User: A helix glutamate, hydrogen-bonded by two neighbouring binder residues, marks this site on the DUF3052 domain-containing protein of Streptomyces longisporoflavus. The binder is a nanobody, numbered sequentially rather than by an antibody scheme.

Target: MSETARQASSGRDLAERLGFEPSQTVLVFGRGGECDQALRASIEEVTGAEVVNEEYADAVDVVLLWWRRDDGDLRDTLTRAKESLADGGRIWLLTPKVEHDGYVDPSEINDSGQAAGLGQTSSITLTRNWLAACLQPPAVM

Starting binder: EVQLVESGGGLVQAGGSLRLSCVASGISVETAILAWYRQPPGNERDWVATIHGSTKLYADSVKGRFTVSRDNAKNTLYLQMNSLEPEDTATYYCWDFVDDIWGQGTLVTVSS

Predicted starting complex, target first:
């Protein structure tokens, strides 16, 4: 879906590619800088509810994780994010593009995901500066 | 190519009002995720407001005084600033989230 593709920079197209739906609970980890408020506005427009933080006690449908190479142990963080997911939930791992500080090698994303019991199901460009990788637990048995 | 051009800045007395404009090209303000930021002299850039669809978010420091809006026919984003205070003095920028495009800014000076 890149028809009107140059105009597909709209928030509606981004929310569609990220798969947000009404009534989903979205937990946000980490700091996106200028992007935090903008992404939250786009999410809340679709879901109808404020995003939650790590103090939220219940399972969530989506975890958004802002991550830079030097933010610590990605494997451990993904393991904790996975524990927050409801059945059928997913993690969007948000990392800088290769030309920016904090870039995370795709092999590290794949290796850390597998170590946490997650598979990468898609990858998209979130913004000019950020990539998003979708990580999910194996299908429910 | 995405471009954002701010205008409407100037000198205003405390308690006054001012409306800033941001004319967009290469994107639609109707569907884009757009924000206003400001940079006070000698300080870091601070978030002011974000608009996407029907959702509008504001920094606590401007709630009740500032209103973000848009005119889809003119492809223009607005910031209406009321009850201005000297602390609102800053260069104001509009920003396109997805494309990471900033305007060049427009200076607002609020005198006491």

Model: That glutamate is the target's Glu45. All structures and binding outcomes here are computed, not measured. Each variant is compared with the parent sequence, the best design up to that point.

User: The binder's CDR3 residue Phe97 rests against the target's Cys35, Ala38, Leu39 and Thr127. Does p.Phe97Val compromise predicted binding?

Model: Yes, severely. No reliable pose emerges, perhaps because valine, which branches right beside the backbone, fits this spot poorly.

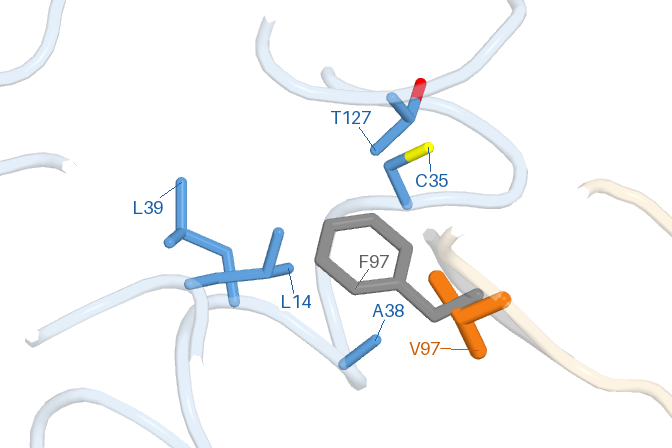
The p.Phe97Val edit near the target's Cys35, Ala38, Leu39 and Thr127, with the old side chain gray, the new one orange and target residues blue. Dashes in these pictures mark polar contacts in a single prediction; only those that persist from model to model count as bonds in the text.

User: In CDR2, Leu57 touches the target's Ala41, while Val98 in CDR3 forms a backbone-to-backbone hydrogen bond with the target's Arg128. Is predicted binding lower or higher after p.Leu57His with p.Val98Glu?

Model: Much lower, and the binder's placement becomes uncertain. Both edits make a nonpolar side chain polar, but their effects cannot be separated here.

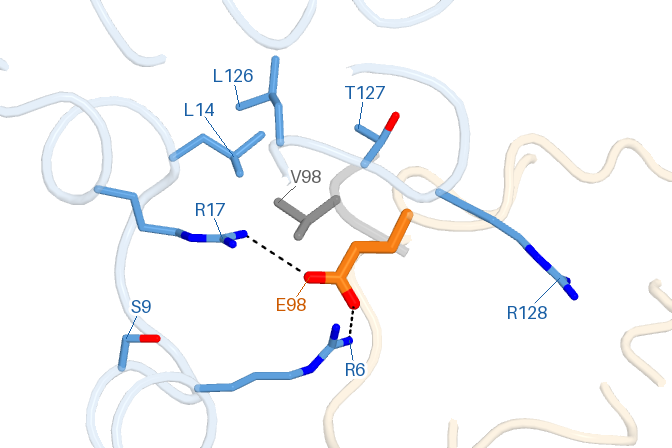
The p.Val98Glu edit near the target's Leu14, Arg17 and Arg128.

User: Trp95 in CDR3 lies against the target's Glu34, Cys35 and Ala38. What happens to predicted binding with p.Trp95Pro?

Model: It decreases sharply, with no dependable pose. Proline removes the aromatic surface and a backbone hydrogen-bond donor, which may distort the base of the loop.

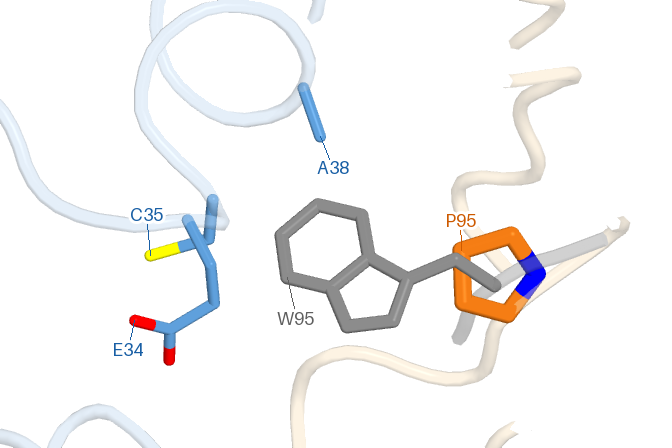
The p.Trp95Pro edit near the target's Glu34, Cys35 and Ala38.

User: In CDR2, Gly53 grazes the target's Glu45, and Thr55 hydrogen-bonds to it while touching the target's Ala41. True or false: p.Gly53His with p.Thr55Asn would outperform the parent sequence.

Model: False, it is predicted to underperform. The model cannot settle on a pose. Either edit could disturb the turn that holds Glu45.

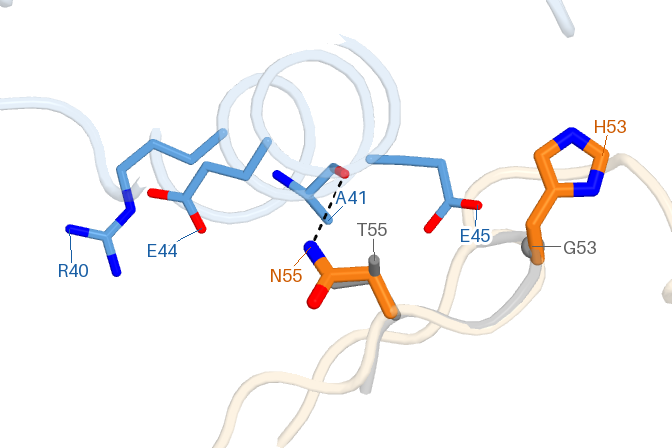
The p.Gly53His and p.Thr55Asn edits near the target's Ala41, Glu44 and Glu45.

User: Leu34 in CDR1 has no lasting target contact, and Val98 has its backbone bond to the target's Arg128. Is the variant with p.Leu34Met and p.Val98Ile a stronger binder?

Model: No, it is predicted to bind about as well, so neither edit is kept. Met34 stays off the interface, while Ile98 retains the bond and reaches the target's Ser9. Both swaps are conservative, which may explain the tie.

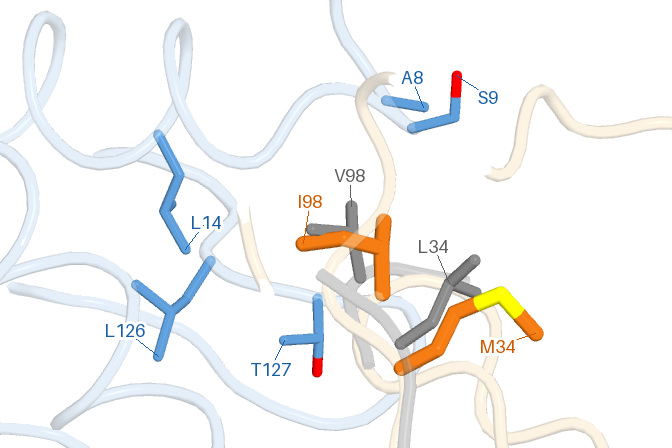
The p.Leu34Met and p.Val98Ile edits, with the target's Ser9, Leu14 and Thr127.

User: Gly26 in CDR1 makes no consistent contact, and Leu57 sits on the target's Ala41. I'm curious whether p.Gly26Ala with p.Leu57Phe leaves the target bound more firmly.

Model: No, far less firmly in the prediction, with no trustworthy pose. The ring may be too bulky against the helix, though losing glycine's flexibility could also matter.

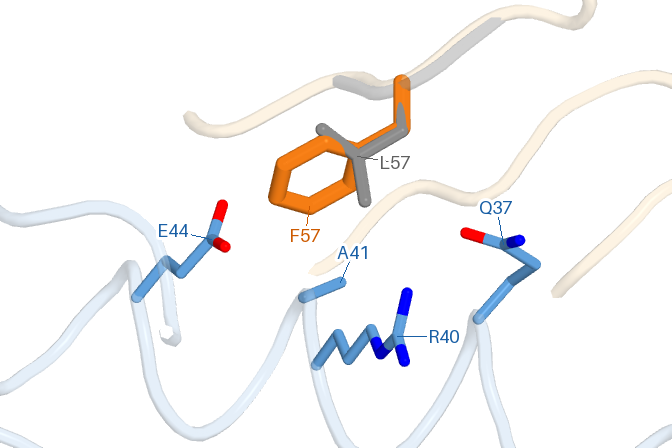
The p.Leu57Phe variant laid onto the earlier pose, near the target's Gln37, Arg40, Ala41 and Glu44.

User: Does p.Leu57Thr alone, changing that same contact with Ala41, compromise predicted binding?

Model: Yes, heavily, and the docking is unresolved. This isolates position 57: the shorter, more polar threonine probably cannot cover Ala41 as leucine does.

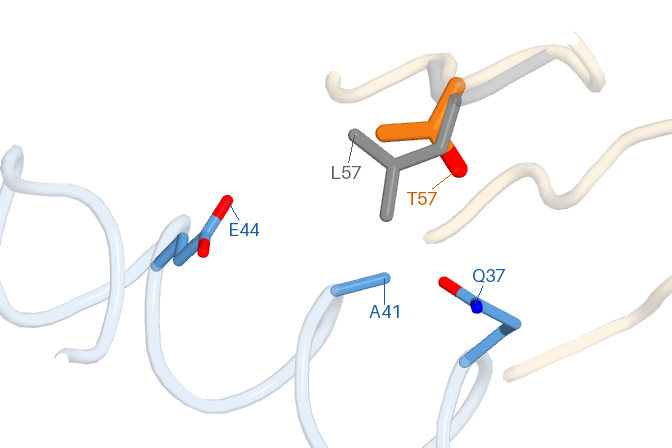
The p.Leu57Thr variant laid onto the earlier pose, near the target's Gln37, Ala41 and Glu44.

User: Ile33 in CDR1 contacts the target's Gly11, Ala38 and Ser42, and Val98 bonds to its Arg128. Is predicted binding lower or higher after p.Ile33Thr with p.Val98Ile?

Model: Much higher, and this becomes the parent sequence. Thr33 touches only Ala38, while Ile98 keeps the backbone bond and meets Gly11. A smaller residue at 33 may let the helix settle closer. The earlier tie involving Ile98 points toward Thr33, but neither edit appears alone.

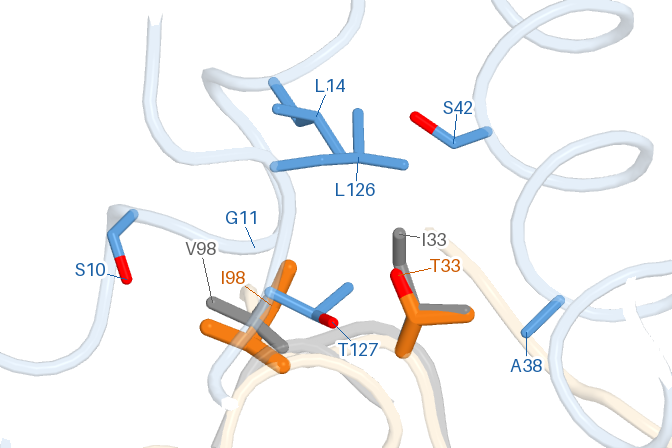
The p.Ile33Thr and p.Val98Ile edits near the target's Gly11, Ala38 and Ser42.

User: Thr55 touches the target's Ala41 and bonds to its Glu45 through both backbone and side chain. What happens to predicted binding with p.Thr55Ile?

Model: It decreases. Ile55 lies against the target's Ala41, Glu44 and Glu45 without hydrogen bonds, and the binder's Ser54 loses a bond to Glu45. The binder's His52 gains one, and Leu57 reaches the target's Gln37, but these apparently cannot replace threonine's hydroxyl.

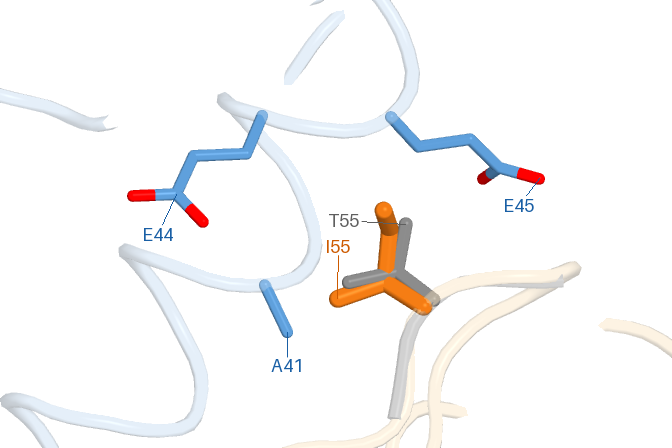
The p.Thr55Ile edit beside the target's Ala41, Glu44 and Glu45.

User: Gly26 remains off the interface, and Phe97 now contacts the target's Leu14 as well as Cys35, Ala38, Leu39 and Thr127. True or false: p.Gly26Ser with p.Phe97Ile would outperform the parent sequence.

Model: False, it is predicted to fall far behind, without a credible pose. Isoleucine branches like valine, which suggests a shared problem at 97, but Ser26 could contribute.

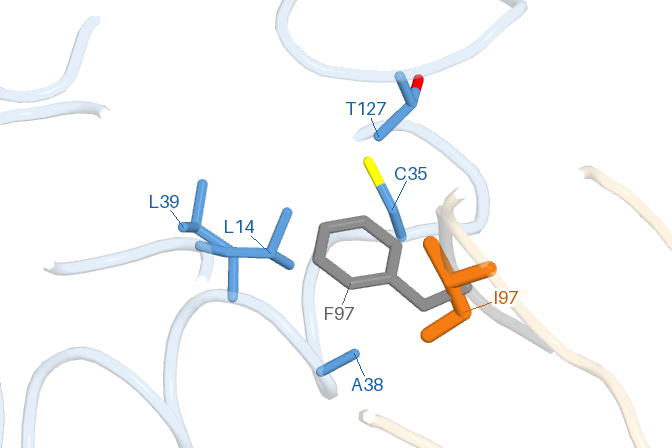
The p.Phe97Ile edit near the target's Leu14, Cys35, Ala38, Leu39 and Thr127.

User: With Phe97 occupying that same patch, is the p.Phe97Ala variant a stronger binder?

Model: Yes, it is predicted to be stronger, and it takes over as the parent sequence. Ala97 only brushes the target's Ala38 and Thr127, but contacts appear elsewhere. The binder's His52 hydrogen-bonds to the target's Asp13, and the target's Arg12 gains a salt bridge with Asp96 and a contact with Ile98.

Removing the ring may let that target loop move in. Filling the patch is evidently optional, so the trouble with valine and isoleucine is more plausibly their branching than their size.

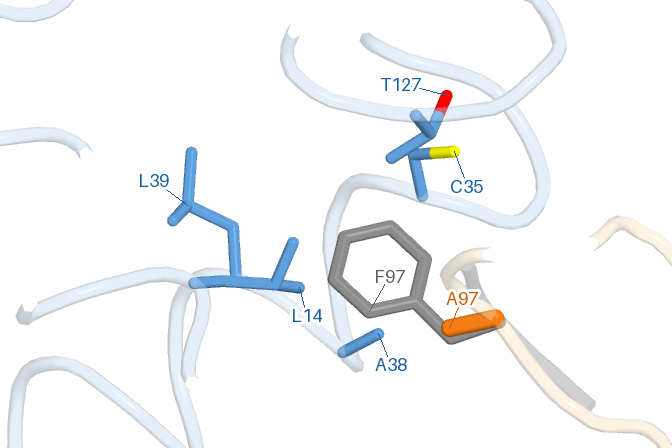
The p.Phe97Ala edit near the target's Leu14, Ala38 and Thr127.

User: Leu57 now lies across the target's Arg40 and Ala41. Does p.Leu57Gln leave the target bound more firmly?

Model: No, the predicted hold is much weaker. Gln57 keeps the Ala41 contact and hydrogen-bonds to the target's Glu44, and the binder's His52 gains a bond to the target's Ser42, but position 57 no longer touches Arg40. Leucine's nonpolar shape seems worth more than these exposed hydrogen bonds.

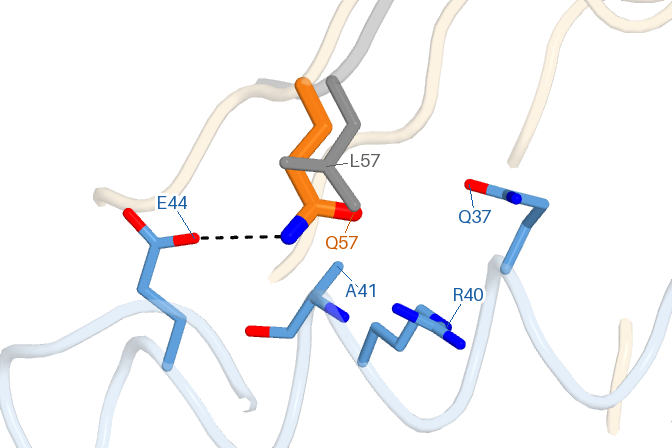
The p.Leu57Gln edit beside the target's Arg40, Ala41 and Glu44.

User: Ile98 contacts the target's Arg12, Leu14 and Arg17, and its backbone bonds to Arg128. Does p.Ile98Arg compromise predicted binding?

Model: Yes, greatly. Arg98 keeps the backbone bond and the Leu14 contact, but puts a positive charge near Arg17. The binder's Asp96 and Asp99 also lose their salt bridges to Arg12. Repulsion in this arginine-rich area probably adds to the loss of isoleucine's packing.

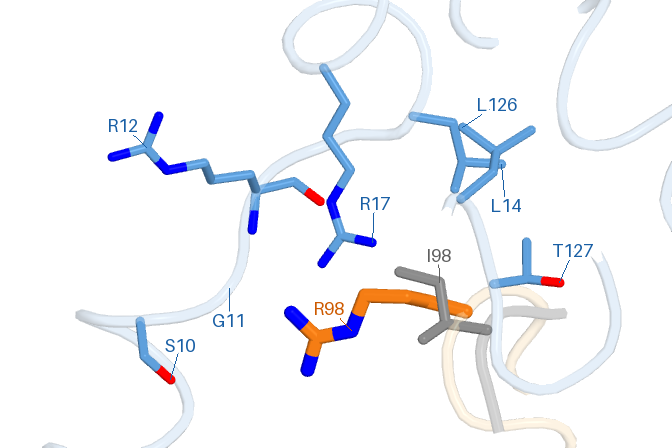
The p.Ile98Arg edit near the target's Arg12, Leu14 and Arg17.

User: Asp100 in CDR3 touches the target's Arg128 and Asn129, hydrogen-bonding to the latter. Is predicted binding lower or higher after p.Asp100Tyr?

Model: Lower. Tyr100 still touches both, reaches the target's Cys35 and hydrogen-bonds to its Glu34, but the Asn129 bond is gone. Despite the wider contact, a small acidic residue seems to suit this spot beside an arginine better.

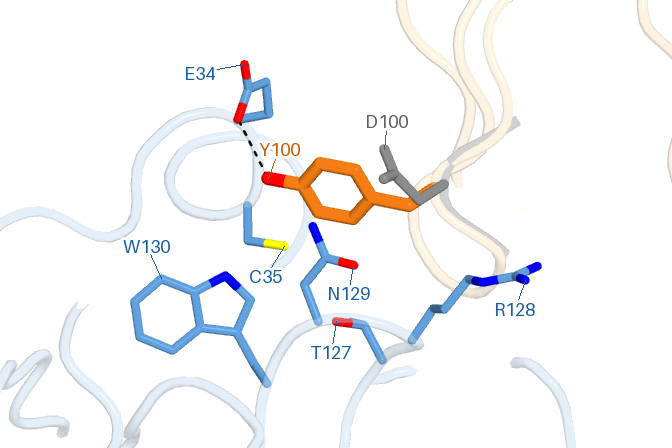
The p.Asp100Tyr edit near the target's Glu34, Cys35, Arg128 and Asn129.

User: Trp95 still rests on the target's Glu34, Cys35 and Ala38. What happens to predicted binding with p.Trp95Tyr?

Model: It increases, making this the parent sequence. Tyr95 touches only Glu34, and the binder's Ile98 loses contact with the target's Arg17, so the contacts do not explain the gain. Possibly a smaller ring fits more easily while preserving the backbone shape that proline would disturb.

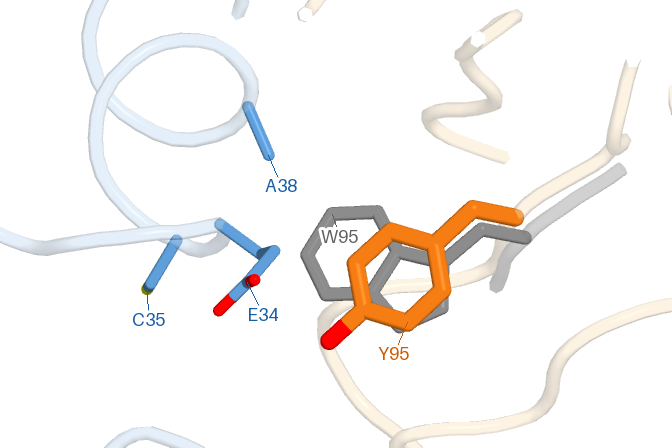
The p.Trp95Tyr edit near the target's Glu34, Cys35 and Ala38.

User: Ser54 in CDR2 bonds to the target's Glu45 through its backbone and its hydroxyl. True or false: p.Ser54Phe would outperform the parent sequence.

Model: False, the two are predicted to roughly tie, and serine stays. Phe54 retains only the backbone bond, which suggests that this hydroxyl is dispensable.

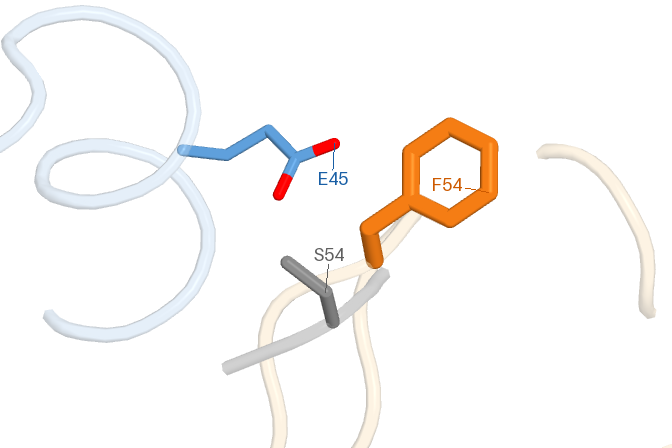
The p.Ser54Phe edit beside the target's Glu45.

User: Asp96 in CDR3 has its salt bridge with the target's Arg12. Is the p.Asp96Asn variant a stronger binder?

Model: No, its modelled binding is about the same, and the edit is dropped. Asn96 makes no stable target contact, so that bridge probably adds little, perhaps because the binder's Asp99 can also pair with Arg12.

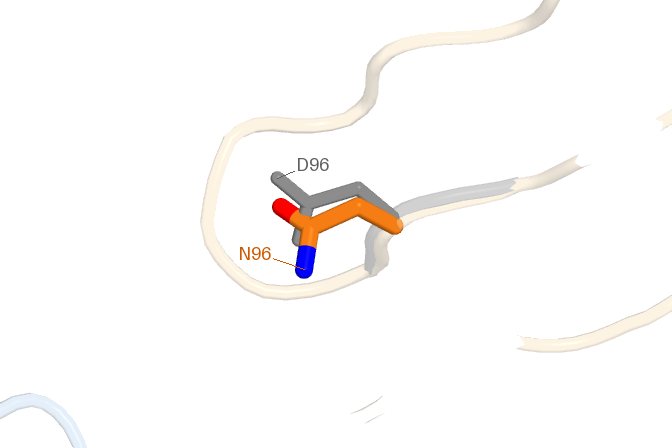
The p.Asp96Asn edit, with the old binder laid onto the new pose and no target residue close enough to draw.

User: Ile98 lies against the target's Arg12 and Leu14 and keeps its backbone bond to Arg128. I'm curious whether p.Ile98Glu leaves the target bound more firmly.

Model: No, far less firmly by the prediction. Glu98 still touches Arg12 and Leu14, but the Arg128 bond disappears, as does the bond from the binder's Tyr37 to the backbone of the target's Glu34. With both charges faring badly, this position appears to need a nonpolar side chain against Leu14, despite the nearby arginines.

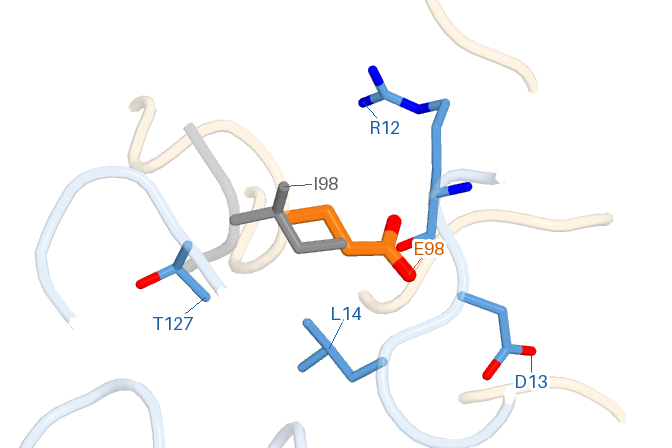
The p.Ile98Glu edit near the target's Arg12, Asp13 and Leu14.

User: Which design is best overall, and what does this target want?

Model: The best carries p.Ile33Thr, p.Trp95Tyr, p.Phe97Ala and p.Val98Ile. It has a confidently modelled interface and is predicted to bind far better than the start.

Final binder: EVQLVESGGGLVQAGGSLRLSCVASGISVETATLAWYRQPPGNERDWVATIHGSTKLYADSVKGRFTVSRDNAKNTLYLQMNSLEPEDTATYYCYDAIDDIWGQGTLVTVSS

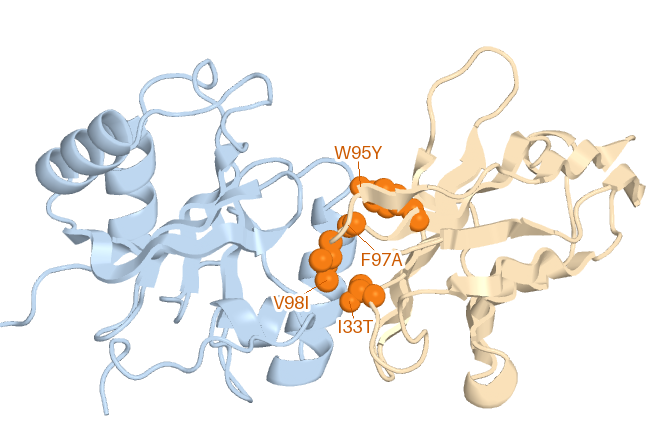
The final complex, with the target pale blue, the binder pale orange and side chains that differ from the start as orange spheres.

Along the target's helix, the predictions favor Thr55 hydrogen-bonding to Glu45 and Leu57 covering Arg40 and Ala41, while position 54 seems to need only its backbone. Around the target's Glu34 and Ala38, they favor modest side chains: Tyr95, Ala97 and probably Thr33. The framework's Tyr37, Trp47 and Trp102 also meet the target's Glu34 or Gln37, although no variant tests them.

In CDR3, they also favor nonpolar Ile98 against the target's Leu14, with its backbone bonded to Arg128, and Asp100 bonded to the target's Asn129. They disfavor either charge at 98, valine or isoleucine at 97, proline at 95, isoleucine at 55, tyrosine at 100 and every replacement tried for Leu57. Here, fit appears to matter more than added contacts.